Side-chain changes in a nanobody against holo-[acyl-carrier-protein] synthase

The target is holo-[acyl-carrier-protein] synthase from Lachnoclostridium phytofermentans: MIFGIGTDMIEINRVVKACERKTFLTKIYTEQEQKLLLSDIRKAASNFAVKEAVVKMFGTGFRAIAPNEIEVLRDNLGKPYVNLYGNAEILAKEHNVERIHVSITNTKELVSAYVIGEIIRE

The starting nanobody, numbered sequentially along its chain, is: EVQLVESGGGLVQPGRSLTLSCAASGFTFSKYSMGWYRQAPGKQRELVAAISNGGTYYADSVKGRFTISRDNAKNSIYLQMNSLRPEDTALYYCARFDFREYRSTDVWGQGTQVTVSS

Folding the sequences together gives this model.
Amino acid sequence: MIFGIGTDMIEINRVVKACERKTFLTKIYTEQEQKLLLSDIRKAASNFAVKEAVVKMFGTGFRAIAPNEIEVLRDNLGKPYVNLYGNAEILAKEHNVERIHVSITNTKELVSAYVIGEIIRE
Amino acid sequence: EVQLVESGGGLVQPGRSLTLSCAASGFTFSKYSMGWYRQAPGKQRELVAAISNGGTYYADSVKGRFTISRDNAKNSIYLQMNSLRPEDTALYYCARFDFREYRSTDVWGQGTQVTVSS
């Protein structure tokens, strides 16, 4: 059953420029994500868009989620996925969200992310 | 192997208190968020309380009465249950949360029964 959908669209260069600050990098991205960014800094924008889409999917209002609690990586085929930690993880458990699907698309200037949270009954 | 062992359940009168314990083994305890679920007869399992490195969560039905705590040195979490009511009667489960590669992979204990009855 679909719990919810979240989406976000952002300007790639705005996020890439923000990454010039180390405080931004450590606040927003996990160590594993920062390793990913070493090979392709433009993934900072796609990962940020996924984090925002996840927050929108939950419809935040009763608990803060830190962006680095939503870790965005790629599998062997380059497919994006998320790991959840901390308050983001607890929020998923509270709502019985057992799977999160991620899709990313981009132009030269913009990236969009879509996420779908899924409740698995029984 | 990951193991979670709950204890501290029992039969108590309304208004009394109980402390549940969950002893964990087989993983790096401090790296995981954990929680307490309960399941009453004929009802769905519900999250009662949770604890992470950065905070706690309580279901509305138990706020102000229940307190979750964590002792990393003892690899344990606890649920202090005060002012118990008959509607708190349930099987209480400890869970270790995990959400990797876009899905939940939680581990559950066997549960400990709490019965609140006159």

All structures and binding outcomes here are computed predictions, and none comes from measurement.

1. The first candidate carries S33N in CDR1, where the binder's serine hydrogen-bonds to target E89. The change is predicted to lower affinity sharply, and the model finds no dependable way to dock the variant. Asparagine can also form hydrogen bonds, but its larger amide may not fit where the short hydroxyl does. The starting design remains the parent sequence, the one on which changes are made.

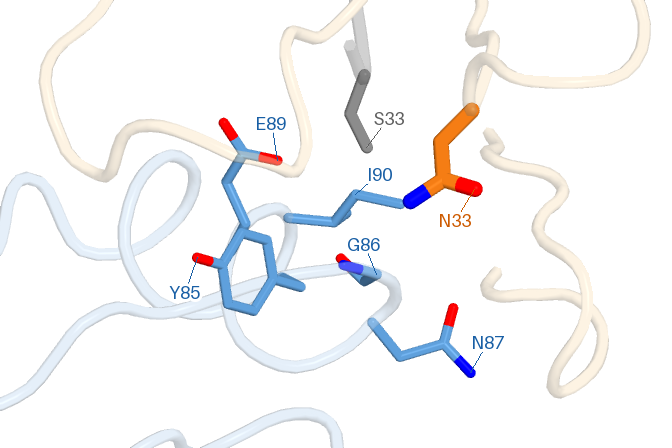
S33N, with the old side chain in gray, the new one in orange, and target residues including G86, E89 and I90 in blue. Here and below, any dashes link polar atoms that lie close in one sampled model; the text goes by what most predictions agree on, which may be fewer bonds.

2. G55M replaces a CDR2 glycine that only grazes target N87. For predicted binding, the change is detrimental. Methionine rests against N87, while the backbone of binder D98 loses a hydrogen bond to target K93. A flexible, nonpolar side chain probably gains little from meeting a polar amide.

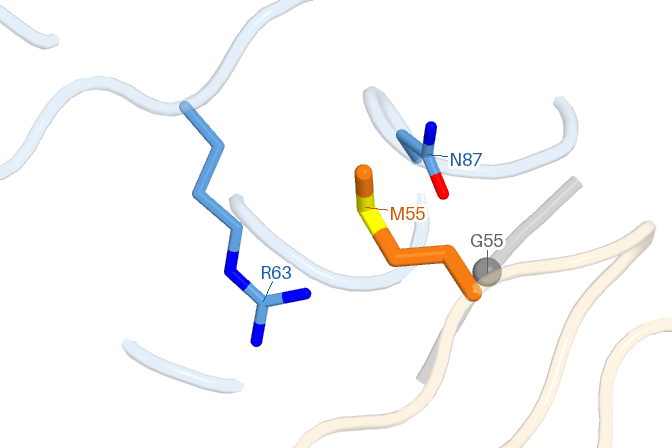
G55M beside target R63 and N87.

3. F99Y/S104V alters two CDR3 residues. The phenylalanine nestles among target L84, A92, E98, R99 and I100, and the serine hydrogen-bonds to target K93 and pairs backbones with target E98. This form is expected to perform far worse than the parent sequence. No reliable complex emerges. Valine's branching and lack of a hydroxyl are plausible causes, though this pair alone cannot assign blame.

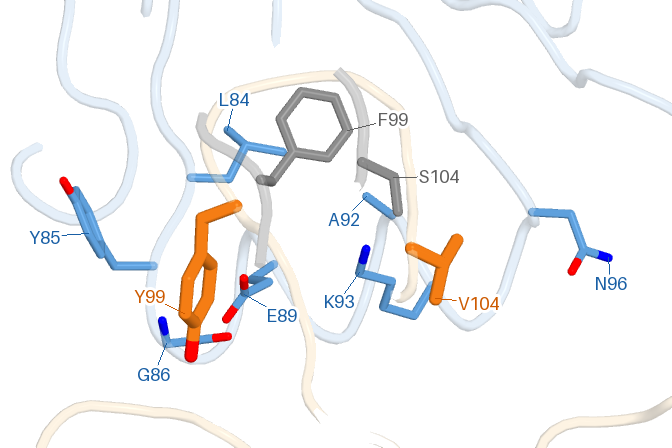
F99Y/S104V laid onto the parent's pose, near target L84, A92 and K93.

4. F97Y/D98Y puts two tyrosines into CDR3. Binder F97 lies against the target helix at E89, I90 and K93, while binder D98 bonds to E89 and K93 through its backbone, holding its negative charge near that of E89. The pair leaves predicted affinity about the same and is not kept. The like-charge pairing disappears, but so do the contact from position 97 to I90 and the backbone bond to K93, so gains and losses may cancel.

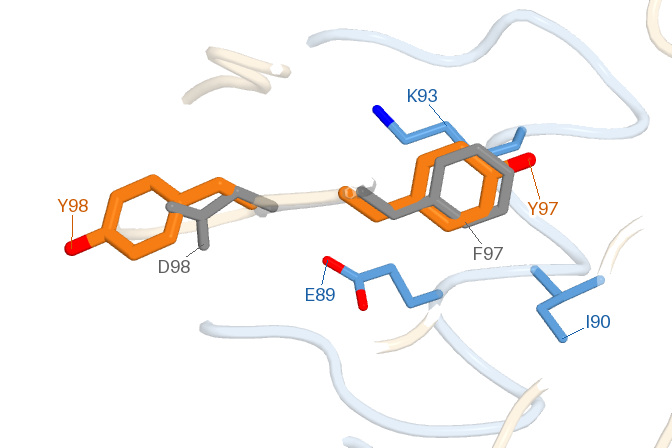
F97Y/D98Y with target E89, I90 and K93.

5. G54T/G55H replaces two CDR2 glycines, each in faint contact with target N87. For modelled binding, the pair is beneficial, and it becomes the parent sequence. Histidine leans on N87 and threonine brushes target E69, although binder S52 loses its hydrogen bond to N87. A polar ring may suit this spot better than methionine, or replacing glycines may steady the loop, but neither change can be credited alone.

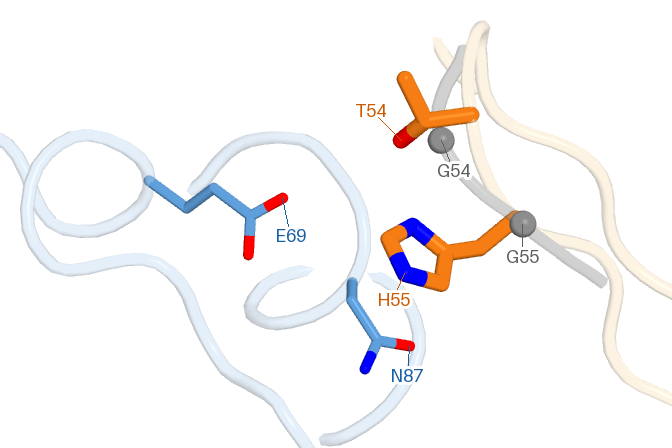
G54T/G55H near target E69 and N87.

6. F97L/F99P removes two CDR3 rings, the first touching target E89 and K93, the second lying among target L84, E98, R99 and I100. The candidate is predicted to perform far worse than the parent sequence, and it cannot be placed on the target with any certainty. Proline lacks an amide hydrogen and restricts the chain, so it may disrupt the backbone pairing of position 99 with L84.

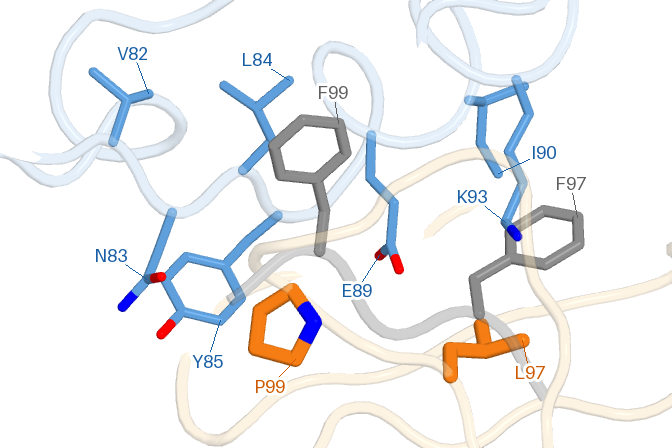
F97L/F99P with target residues including L84, E89 and K93.

7. E101A/Y102R changes the part of CDR3 that runs beside the target's strands. Both old residues touch target Y81, and the tyrosine also contacts target K79 and hydrogen-bonds to target D75. Together the changes lower predicted affinity. Arginine forms a salt bridge with D75 but gives up K79, and alanine loses Y81 and a backbone bond to target V82. The new charge pair apparently cannot repay these losses.

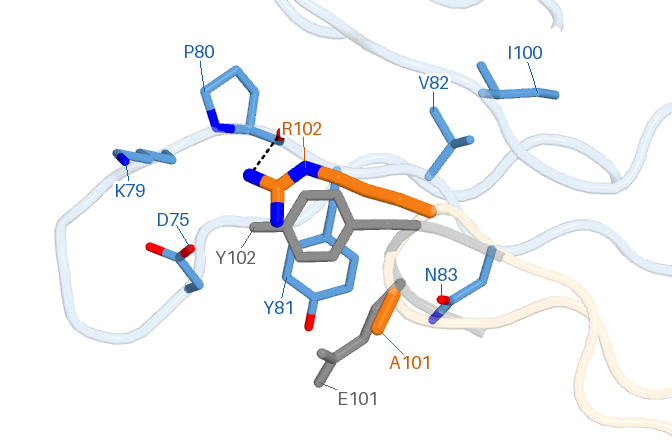
E101A/Y102R near target D75, K79, Y81 and V82.

8. S52M/S104Y enlarges two binder serines, one in CDR2 against target G86 and one in CDR3 bonded to target K93 and E98. For predicted binding, the pair is severely detrimental, leaving no trustworthy docked structure. Either site may be short of room. As in candidate 3, the hydroxyl at 104 is removed alongside another change, so its importance is only suggested.

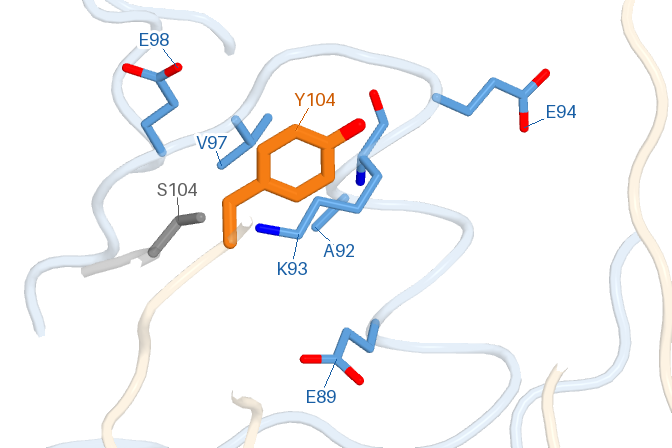
S104Y laid onto the parent's pose, near target K93, V97 and E98.

9. Y102H/D106E changes the CDR3 tyrosine that contacts target D75, K79 and Y81, and the aspartate that forms a salt bridge with target K93. In the model, this form performs far worse than the parent sequence. Glutamate preserves the bridge, while histidine keeps Y81 and bonds to the backbone of target I100 but loses D75 and K79. These modest differences do not explain so large a drop.

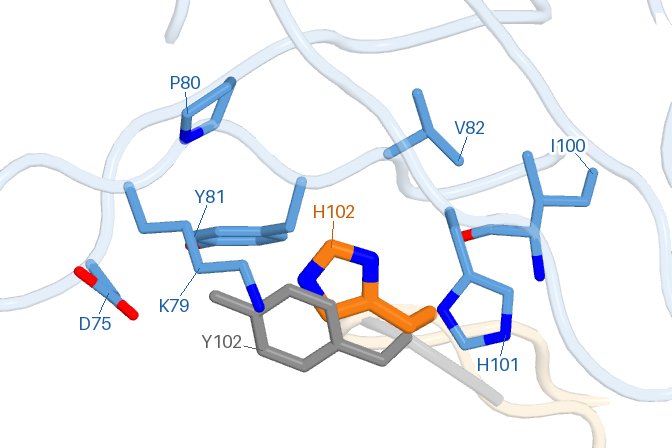
Y102H among target D75, K79, Y81 and I100.

10. Y102G removes the same tyrosine's side chain, which reaches target D75, K79 and Y81. The change raises predicted affinity greatly and is carried forward. Glycine makes only backbone hydrogen bonds, keeping the one to target I100 and adding one to target V82. Its conformational freedom probably lets CDR3 lie between these two strand segments with less strain, which could outweigh the ring's contacts.

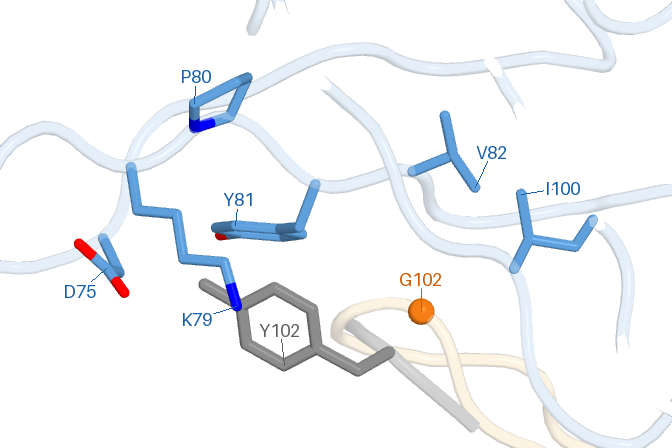
Y102G with target D75, Y81, V82 and I100.

11. S33Y/R100Q changes two binder residues that now make only glancing contacts, the serine with target G86 and E89 and the CDR3 arginine with target V82 and N83. For computed binding, the pair is strongly detrimental. Tyrosine settles against G86 and glutamine hydrogen-bonds to N83, so the contacts offer no clear explanation. A need for a small residue at 33 would fit both this result and S33N.

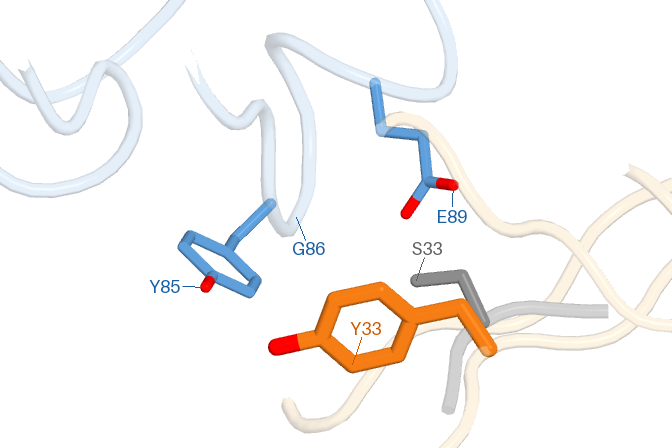
S33Y beside target Y85, G86 and E89.

12. F99Y, now alone, adds a hydroxyl to the binder ring seated among target L84, A92, E98, R99 and I100. This form is predicted to perform on a par with the parent sequence and is not adopted. Tyrosine holds much the same site and hydrogen-bonds to the backbone of target V97 and R99, perhaps just repaying the cost of taking its hydroxyl out of water. This tolerance points to S104V in candidate 3, although the parent differs.

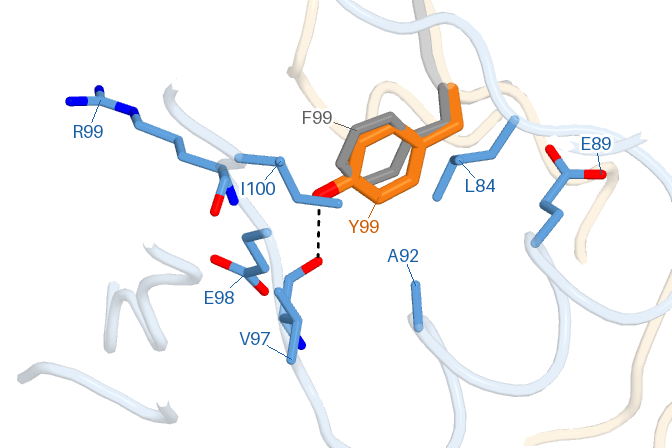
F99Y among target L84, A92, V97, R99 and I100.

13. Y57I/F99R replaces the CDR2 tyrosine lying on target I90 and E94, along with the CDR3 phenylalanine beside target L84, A92 and I100. The changes cut predicted affinity steeply, and no convincing complex results. Placing a charge among those nonpolar side chains is probably costly, and losing the tyrosine's broad cover of the helix may add to the penalty.

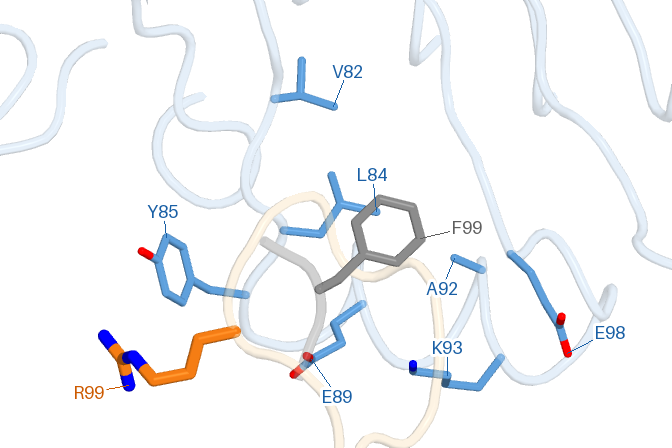
F99R laid onto the parent's pose, near target L84, E89 and A92.

14. H55G/F97L removes the binder's histidine from target N87 and its phenylalanine from target E89, I90 and K93. For predicted binding, the pair is neutral, and the parent sequence stays. Glycine makes no lasting contact, leucine touches only K93, and binder S33 regains its hydrogen bond to E89. Neither ring seems essential, which makes proline the likelier source of trouble in candidate 6.

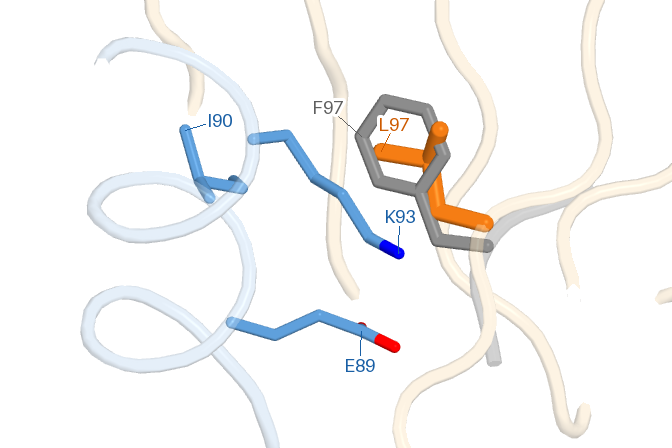
F97L facing target E89, I90 and K93.

15. E101R/T105R puts two arginines into CDR3. The glutamate touches target Y81 and bonds through its backbone to target N83, while the threonine has no persistent contact. This form is expected to perform better than the parent sequence and replaces it. Binder R101 keeps both contacts and adds a backbone bond to target V82, whereas binder R105 still has no steady partner. That bond may help, as may a more positive loop near the target's acidic residues.

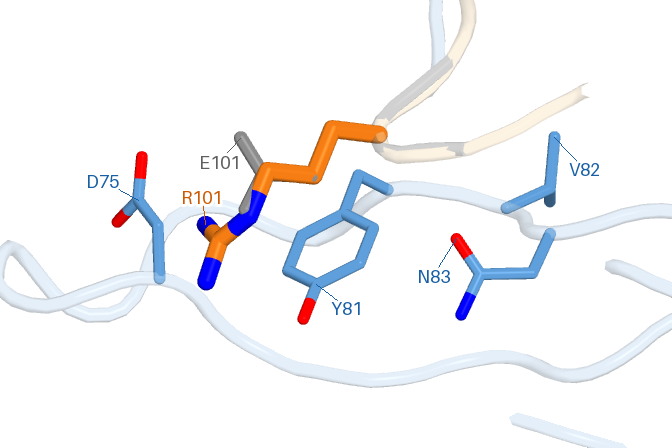
E101R with target D75, Y81, V82 and N83.

16. D98N/G102R changes the binder aspartate near target E89 and the glycine paired with target V82 and I100. The pair lowers predicted affinity markedly. Asparagine removes a like-charge pairing, and arginine touches target Y81 and forms a salt bridge with target D75. However, binder R101 loses its bond to V82, and binder L47 and D106 lose some contact with the target helix. A large residue at 102 may unsettle the wider fit despite attractive local chemistry.

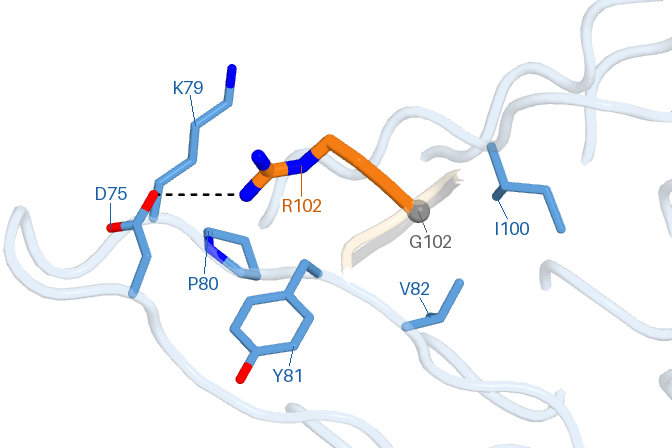
G102R near target D75, Y81, V82 and I100.

17. F99G/G102V removes the binder ring lodged against target L84, A92 and I100, and adds bulk where glycine pairs with target V82 and I100. For modelled binding, the combination is highly detrimental. Position 99 retains only its backbone bonds, while valine loses both of the glycine's bonds and merely skims target E98. An emptied hydrophobic site and broken strand pairing could each contribute.

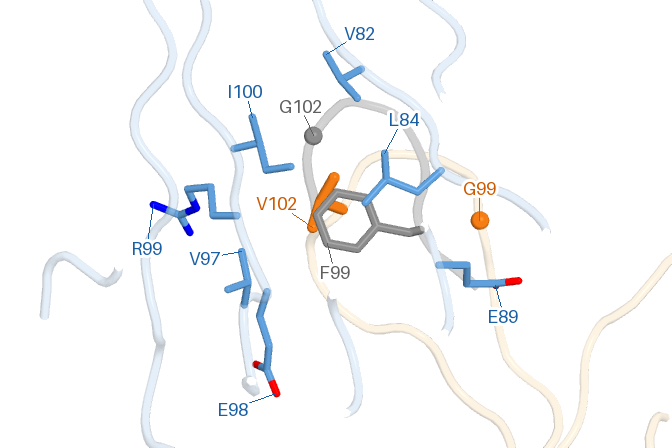
F99G/G102V with target V82, L84, E98 and I100.

18. H55G/R101A trims the binder side chains that meet target N87 and Y81, respectively. The candidate is predicted to perform about as well as the parent sequence, which is retained. Glycine grazes target N87 and I90, alanine still touches Y81 but loses the backbone bond to target V82, and binder T54 gains a hydrogen bond to target E69. Neither original side chain appears indispensable, though the new bond may mask a loss.

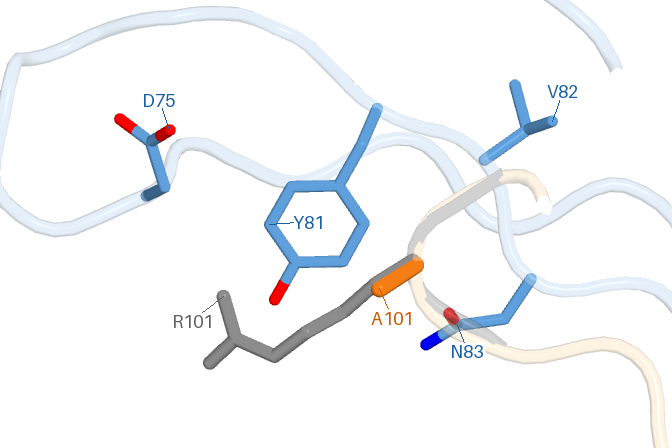
R101A beside target D75, Y81, V82 and N83.

19. G102A adds one methyl group to the binder glycine that pairs with target V82 and I100. The change lowers predicted affinity and is not kept. Alanine preserves both backbone bonds, but neighbouring binder R101 loses its own to V82. Since even a methyl group carries a cost, this position probably favors a backbone shape or close approach that comes most easily to glycine.

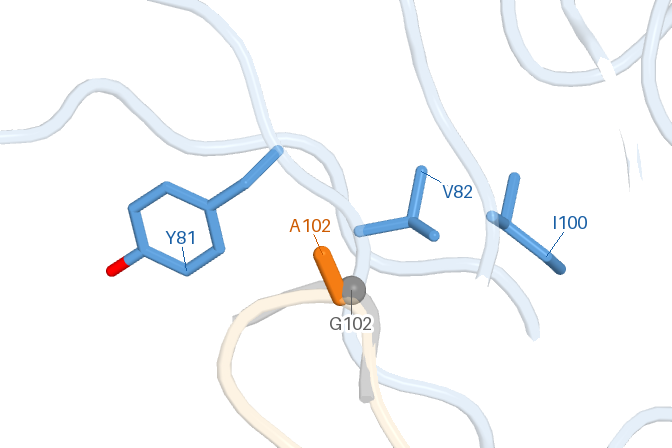
G102A with target Y81, V82 and I100.

The best design overall is candidate 15, which carries G54T/G55H/E101R/Y102G/T105R and is predicted to bind far better than the start: EVQLVESGGGLVQPGRSLTLSCAASGFTFSKYSMGWYRQAPGKQRELVAAISNTHTYYADSVKGRFTISRDNAKNSIYLQMNSLRPEDTALYYCARFDFRRGRSRDVWGQGTQVTVSS

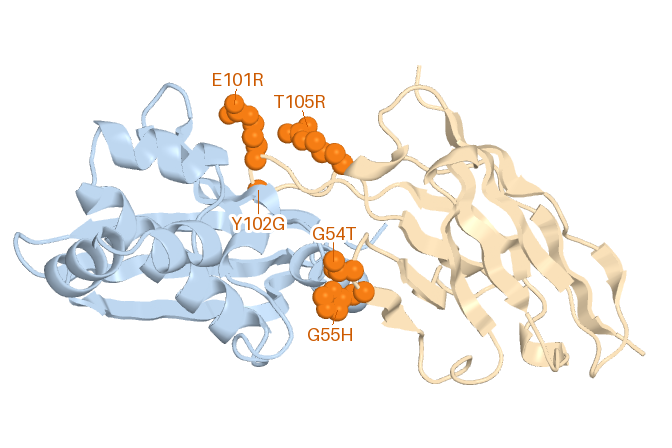
The final complex, with the target in pale blue, the binder in pale orange, and side chains that differ from the start as orange spheres.

The predictions favor a binder whose CDR3 pairs its backbone with target V82, L84, E98 and I100. The clearest preference is glycine at binder position 102, which outperforms both tyrosine and alanine as single changes. Arginine there gains a salt bridge, yet both candidates carrying it lose ground. Position 99 suits an aromatic ring, phenylalanine or tyrosine, against target L84, A92 and I100. Proline, arginine and glycine there all accompany large predicted losses, though always with a second change.

Around the target helix, the favored design keeps binder L47, A50 and Y57 against the patch formed by target I90, K93 and E94, with serine at 104 and aspartate at 106 engaging K93. Bulk at 104 is best avoided, as it is at 33 and, less certainly, at 52. Binder position 97 appears to accept phenylalanine, tyrosine or leucine. The binder pairs T54/H55 and R101/R105 each improve predicted binding, but positions 55 and 101 seem tolerant of small residues. Overall, the predictions favor preserving the aromatic anchor and the close backbone fit of CDR3 over adding side-chain contacts at their expense.